# Antibody contacts on a ribbon-helix-helix protein

A glutamate at the end of a helix stands out in this site on a ribbon-helix-helix domain-containing protein from Rhodospirillales. The heavy chain of the starting antibody Fv surrounds it with aromatic, aliphatic and basic side chains. All structures and binding effects described here, however plausible, are computed and have not been measured.

Target sequence: MTSLVSRNIYVNGRRTSMRLELEVWAALEEIGAREGMTTSTLCTFINKHPRRGSFTSVIRTFALLYYRELVTILEQNQRRDHAVAENLINRALTAIK

Starting Fv: VH: QVQLVQSGAEVKKPGSSVKVSCKASGGSLSYYPVSWVRQAPGQGLEWMGWIFPIIDETNYAQKFQGRVIITADESSNTAYMELNSLKSEDTAVYYCAKRGNYTAYYGGIDFIITLTIWGQGTMVTVSS VL: DIVLTQTPLSLPVSLGDQASISCRSSQSLVNKYGYTNLHWYLQKPGQSPKLLIYKVSNRYSGVPDRFSGSGSGTDFTLKISRVEAEDLGVYFCSQSSQDPVYTFGAGTKLELK

Here is the predicted structure of the unmutated complex.
Amino acid sequence: MTSLVSRNIYVNGRRTSMRLELEVWAALEEIGAREGMTTSTLCTFINKHPRRGSFTSVIRTFALLYYRELVTILEQNQRRDHAVAENLINRALTAIK
Amino acid sequence: QVQLVQSGAEVKKPGSSVKVSCKASGGSLSYYPVSWVRQAPGQGLEWMGWIFPIIDETNYAQKFQGRVIITADESSNTAYMELNSLKSEDTAVYYCAKRGNYTAYYGGIDFIITLTIWGQGTMVTVSS
Amino acid sequence: DIVLTQTPLSLPVSLGDQASISCRSSQSLVNKYGYTNLHWYLQKPGQSPKLLIYKVSNRYSGVPDRFSGSGSGTDFTLKISRVEAEDLGVYFCSQSSQDPVYTFGAGTKLELK
Repeated sequence: MTSLVSRNIYVNGRRTSMRLELEVWAALEEIGAREGMTTSTLCTFINKHPRRGSFTSVIRTFALLYYRELVTILEQNQRRDHAVAENLINRALTAIK
Repeated sequence: QVQLVQSGAEVKKPGSSVKVSCKASGGSLSYYPVSWVRQAPGQGLEWMGWIFPIIDETNYAQKFQGRVIITADESSNTAYMELNSLKSEDTAVYYCAKRGNYTAYYGGIDFIITLTIWGQGTMVTVSS
Repeated sequence: DIVLTQTPLSLPVSLGDQASISCRSSQSLVNKYGYTNLHWYLQKPGQSPKLLIYKVSNRYSGVPDRFSGSGSGTDFTLKISRVEAEDLGVYFCSQSSQDPVYTFGAGTKLELK
């Protein structure tokens, strides 16, 4: 299923219309719930990153890399009792090429 | 292990302003909001507002709208809270506080989205 | 606006007693992902608040297992199975919604009889 859902959100204080797959909207909302951010705040954070291609393309890549970085942290911390020092959002953004 | 260190105690006259600093070490303050919370002597905790430094976004409690200015300087890793038009009721300890990072443990990770890291507090006394 | 109501406001105890503190919210704190953002802090005299319990029932790092949290929806309870001297102070419940506006209860002072 590849139908796009159009939603208006505020990005960096400006109203923006974006079309994303329902699953991508759901991923952004879930990441926001995990991080304590609204979808708009999360997208504003993503928008600060230098990018190649469209904003919606960066958002899709970010969502993928966020969960990949989460898996990496879980696999690396089998022996640790400490908080992860680096922000998962920043790790995902840094991984975008 | 981010630590927050605040500026020293201040004594102010009514009608003046105070600006309290909150310097972070051991990590950047940029990636989560920094909140300011005050506590009058013998009273409970009162959230004043936050700044999300990397996006330069602020949110103020309605009670403090128009009197509080919260700023951040990412280059010095420091947040500031300025309270104007001081009254004796503003006598309180002022705290900066922020969310911590994730807590990783064997087989899991916890997202703790409440205030886990607190500064030591800054006593502001407003008296004639 | 979410209001958190704590009872009692003062709780005199003897060391070794069980203690129970209630927090009620004016509206449900459960978000659509099933998370309940209700937290408990202890503030000892002369200190900053410290997190004890996050998301209803999860003990923060270093918090002894004599502390437990429970509840759902609008009604929440913090219990201390055997009060020790280092447990004395003021307990606050707090909520943090996905829109990061923080609310605190008025506090419950745990003190010796």

Numbering is sequential along each chain. Binder residues are marked VH or VL, and unmarked residues belong to the target. That glutamate is Glu35, with Leu70, Leu88 and the loop from Asn77 to His82 also facing CDR-H3. CDR-H2 covers Thr41, Thr44, Phe45 and Lys48, while CDR-L1 meets Glu29, Glu30 and Ala33. Each step is compared with the template, the best design up to that point.

## The light-chain edge

The first step, VL Q98V, is expected to leave affinity about unchanged. Neither glutamine nor valine holds a steady target contact at this CDR-L3 position, and the starting design remains the template.

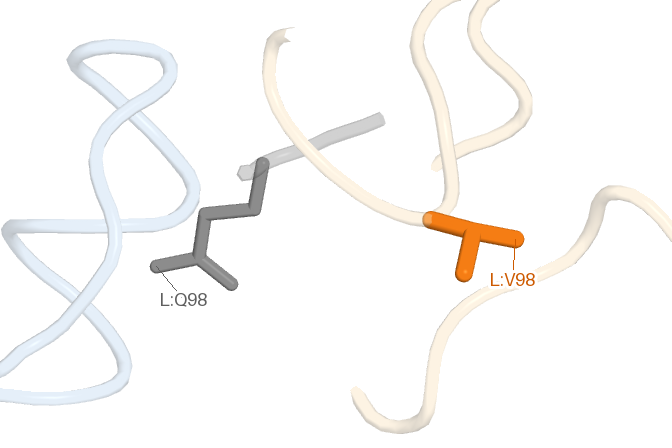
VL Q98V, with the old binder overlaid on the new pose and no target residue near enough to draw; close-ups show old side chains in gray, new ones in orange and target residues in blue. The close-ups each come from a single predicted structure, whose polar contacts are dashed; the description keeps to bonds found in a majority of the models.

VL Y33F is expected to help and becomes the template. Either ring packs against Glu29, Glu30 and Ala33, so the hydroxyl appears dispensable, and removing it may spare the cost of burying a polar group. Elsewhere, VH Arg99 gains a salt bridge to Glu35 and VL Gln98 reaches Thr38, while VH Ala104 loses a backbone hydrogen bond to His82. The benefit may therefore be partly indirect.

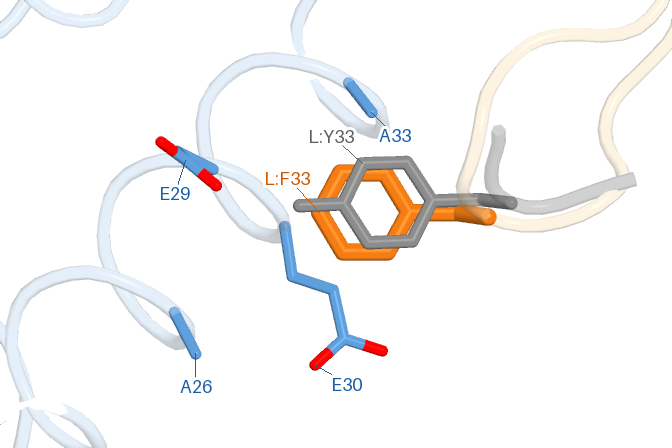
VL Y33F beside target Ala26, Glu29, Glu30 and Ala33.

## CDR-H3 and its neighbours

VH Y105S makes no clear difference to predicted binding and is not kept. The tyrosine in CDR-H3 rests against Arg80, whereas serine only grazes Arg80's neighbour along the loop, Asn77. The salt bridge from VH Arg99 to Glu35 also disappears, so neither contact seems decisive here.

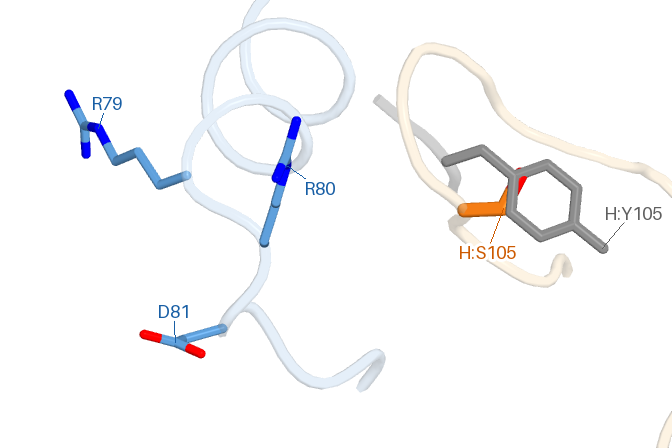
VH Y105S with target Arg79, Arg80 and Asp81.

The combination VH A104V/VL D99P is expected to enhance affinity, and both edits are carried forward. Each replaces glancing contacts with firmer packing. VH Val104 sits against Ile73, Asn77 and His82 and restores the backbone hydrogen bond to His82, while VL Pro99 settles on Gly36 and Met37. VH Tyr102 also gains packing and a hydrogen bond at Glu35, though VL Gln98 leaves Thr38. Compact nonpolar side chains plausibly fill both spots better, but their contributions cannot be separated.

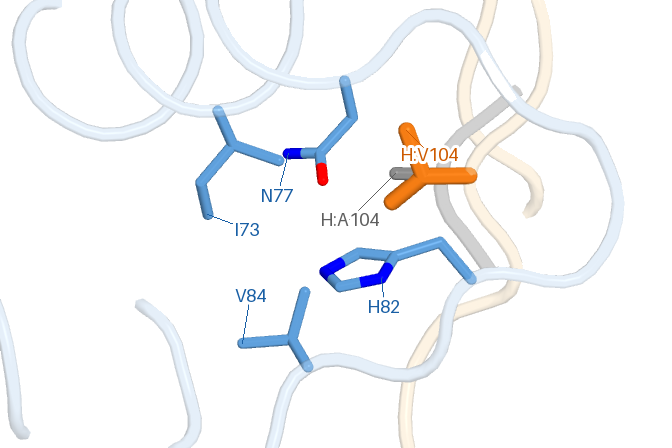
VH A104V among target Ile73, Asn77, His82 and Val84.

VH Y102E/Y106M gives a poorer predicted binder, and the template stands. VH Tyr102 packs against Glu35, Asn87 and Leu88, with hydrogen bonds to Glu35 and the Leu88 backbone, whereas glutamate merely brushes Val84. At VH position 106, one faint contact, with Gln78, gives way to another, with Asp81. VH Tyr105 gains packing, but VH Tyr31 and Val104 lose some. The larger local loss makes Y102E the likelier cause, although it is not tested alone.

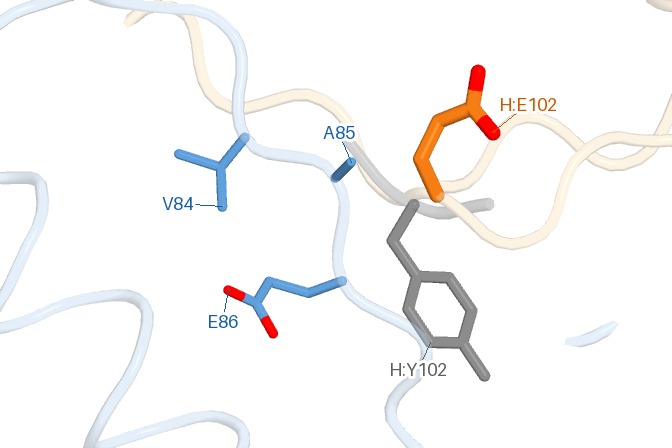
VH Y102E near target Val84, Ala85 and Glu86, with the old binder overlaid on the new pose.

VH I55D/V104K is expected to reduce affinity sharply and is discarded. In CDR-H2, VH Ile55 spans Thr44, Phe45 and Lys48, but aspartate keeps only Thr44 and forms no salt bridge with the lysine. VH Lys104 stays on Ile73 and hydrogen-bonds to its backbone, yet gives up Asn77 and His82. Hydrogen bonds shift elsewhere, and VH Arg99 loses its salt bridge. Both edits put charge where nonpolar side chains had packed, so either could be costly.

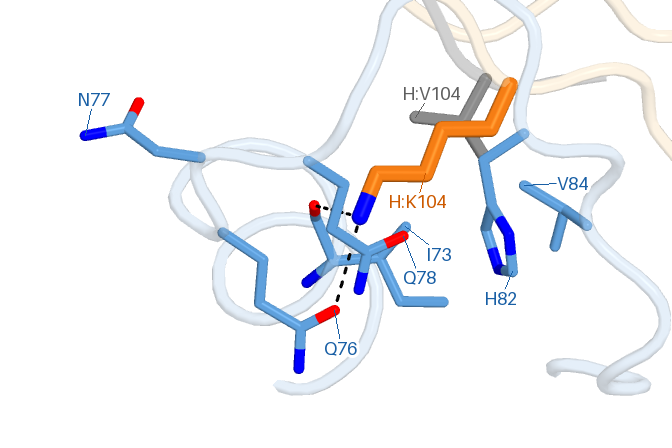
VH V104K with target Ile73, Gln76, Asn77, Gln78, His82 and Val84.

VH N101D is about neutral for predicted affinity and is not adopted at this step. The similarly shaped aspartate still packs on Val84 but, lacking the amide donor, loses the hydrogen bond to its backbone. That bond apparently contributes little.

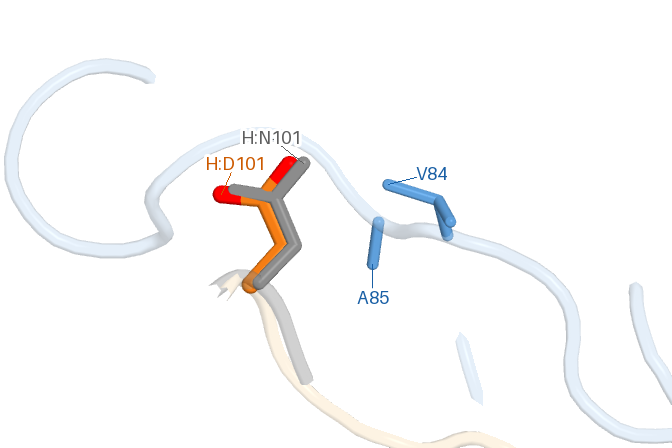
VH N101D next to target Val84 and Ala85.

VH T103S/F111L is expected to hurt, so the template is retained. VH Thr103 only skims Asp81 and His82, and serine makes no lasting contact. VH Phe111 lies across Arg34, Glu35 and Leu88, of which leucine reaches only Arg34. Packing also lapses between VH Ile113 and Gly36 and between VL Lys32 and Glu29. The broad ring probably fills this space better than leucine, though the serine may share the blame.

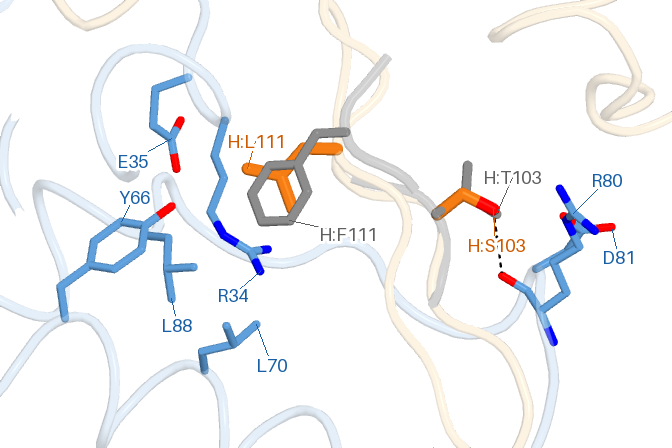
VH F111L and T103S with target Arg34, Glu35, Tyr66, Leu70, Arg80, Asp81 and Leu88.

## CDR-H1, CDR-H2 and the surrounding contacts

On its own, VH Y32G is expected to reduce affinity and is dropped. The CDR-H1 tyrosine packs against Asn87, which glycine cannot reach. VH Phe111 also loses its packing on Glu35, suggesting that the tyrosine helps support the neighbouring CDR-H3.

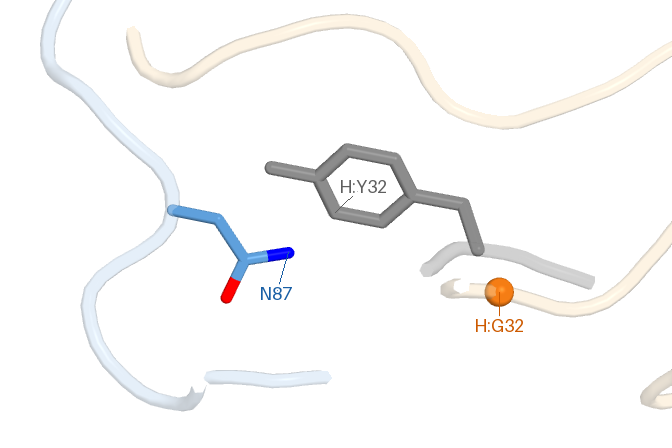
VH Y32G opposite target Asn87.

VH F52I yields a better predicted binder and the next template. The phenylalanine contacts Met37, Thr41 and Phe45, while isoleucine retains only Phe45, so local packing does not explain the gain. The smaller residue may let adjacent loops settle differently. VH Tyr31 trades a backbone hydrogen bond to Asn87 for a bond to Asn90, VH Tyr32 hydrogen-bonds to Asn87, and VH Tyr102 extends onto Ala85.

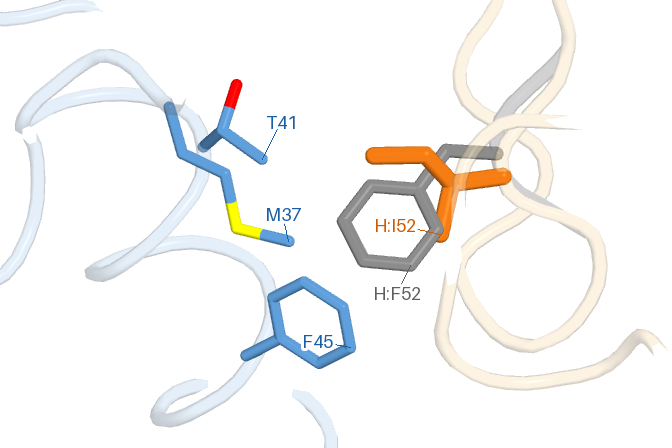
VH F52I facing target Met37, Thr41 and Phe45.

With VH I54E/Y102V, predicted binding is roughly level, and neither edit is kept. VH Glu54 preserves the packing on Phe45 and adds a hydrogen bond from its backbone to Lys48. VH Val102 loses most of the tyrosine's contacts but stays on Leu88 and forms a backbone hydrogen bond with Glu86. VH Tyr32 switches its hydrogen bond from Asn87 to Glu35, perhaps compensating. Tyrosine is thus replaceable at VH position 102, at least in this combination.

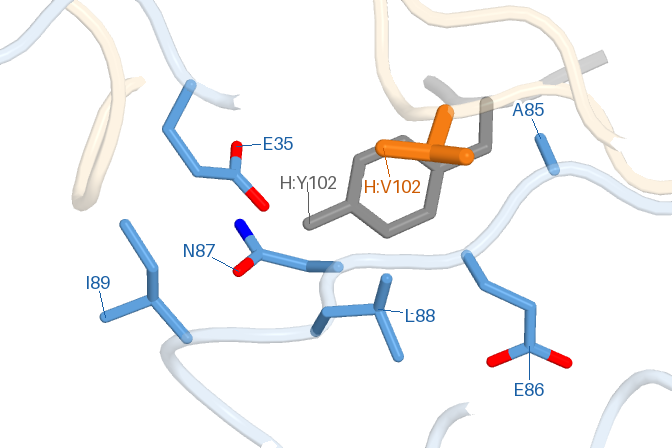
VH Y102V with target Glu35, Ala85, Glu86, Asn87, Leu88 and Ile89.

The single edit VH I55G is expected to hurt severely and is rejected. Isoleucine's packing across Thr44, Phe45 and Lys48 shrinks to faint contact with Thr44 and Lys48. This isolates the position and suggests that it needs hydrophobic bulk, consistent with the earlier result involving aspartate.

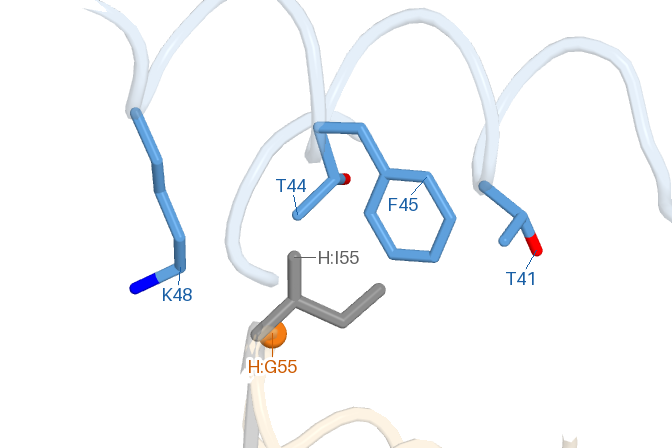
VH I55G over target Thr41, Thr44, Phe45 and Lys48.

VH E57Y/VL K32Y produces a much poorer predicted binder, leaving the template in place. VH Glu57 packs against and hydrogen-bonds to Thr41, and VL Lys32 forms a salt bridge with Glu29. Both tyrosines make only marginal contact with those partners. Aromatic bulk seems a poor substitute for matched polar groups, though the loss cannot be assigned to either edit.

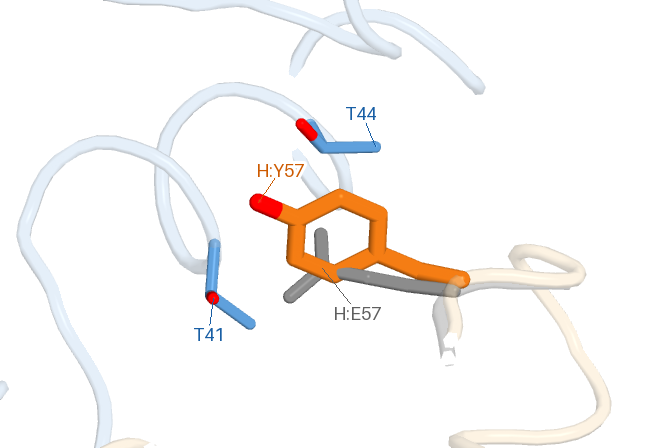
VH E57Y near target Thr41 and Thr44.

VH I54K/N101D is expected to enhance affinity, and both edits enter the template. VH Lys54 packs on Phe45 as isoleucine did, presumably through its aliphatic stem. VH Asp101 packs on Val84, which asparagine only grazes in this template, and the VH Ile55 backbone gains a hydrogen bond to Lys48. The earlier neutral result for N101D hints at a role for the lysine, but the template has since changed and the pair may act together.

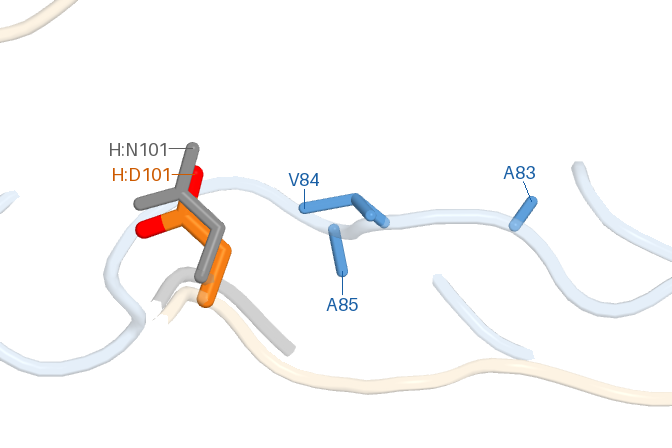
VH N101D alongside target Ala83, Val84 and Ala85.

VH Y102E/VL P99L is expected to hurt and is not carried forward. VL Leu99 broadens the proline's contact, now with Thr38, to include Gly36 and Met37. VH Glu102 keeps Leu88 and bonds to Glu86 through the backbone, but places a negative charge close to Glu35, which gains a hydrogen bond from VH Tyr32. Valine made similar contacts without a net penalty, so charge is a plausible cause, although each variant has a different accompanying edit.

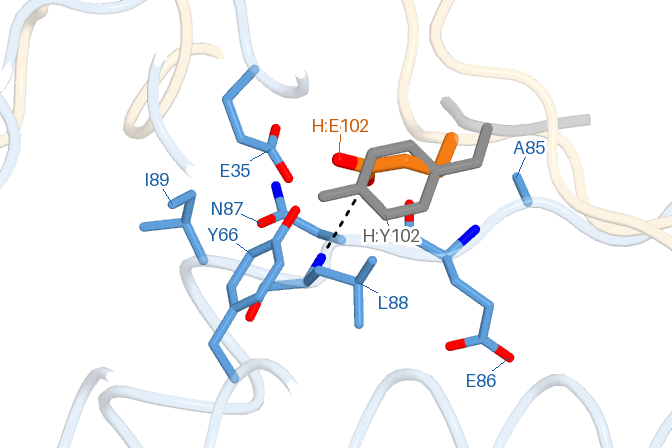
VH Y102E among target Glu35, Tyr66, Ala85, Glu86, Asn87, Leu88 and Ile89.

## The interface as a whole

The best design carries VH F52I/I54K/N101D/A104V and VL Y33F/D99P. It is a far better predicted binder than the starting Fv, and its interface is modelled with confidence.

Final Fv: VH: QVQLVQSGAEVKKPGSSVKVSCKASGGSLSYYPVSWVRQAPGQGLEWMGWIIPKIDETNYAQKFQGRVIITADESSNTAYMELNSLKSEDTAVYYCAKRGDYTVYYGGIDFIITLTIWGQGTMVTVSS VL: DIVLTQTPLSLPVSLGDQASISCRSSQSLVNKFGYTNLHWYLQKPGQSPKLLIYKVSNRYSGVPDRFSGSGSGTDFTLKISRVEAEDLGVYFCSQSSQPPVYTFGAGTKLELK

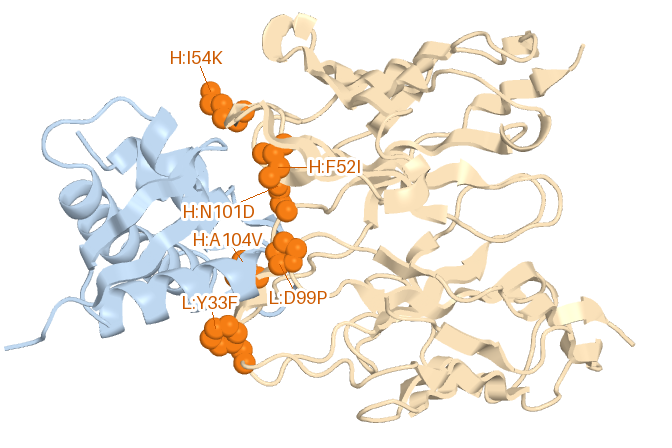
The final complex, with the target in pale blue, the binder in pale orange and side chains that differ from the start as orange spheres.

On the Phe45 helix, the predictions favor hydrophobic bulk at VH position 55, isoleucine over phenylalanine at VH 52, and a polar partner for Thr41 such as VH Glu57. VH position 54 tolerates either charge while still packing on Phe45. Around Glu35, Asn87 and Leu88, they favor the rings of VH Tyr32 and Phe111 and an uncharged residue at VH 102, with VH Arg99 supplying a countercharge. Compact nonpolar residues suit VH 104 and VL 99, while the Glu29 patch suits VL Phe33 and a positive charge at VL 32.

The clearest edits to avoid are glycines at VH 55 and VH 32. The paired edits also argue, less directly, against charge at VH 55 or VH 104, glutamate at VH 102, a smaller residue at VH 111, and tyrosines in place of the polar partners of Thr41 and Glu29.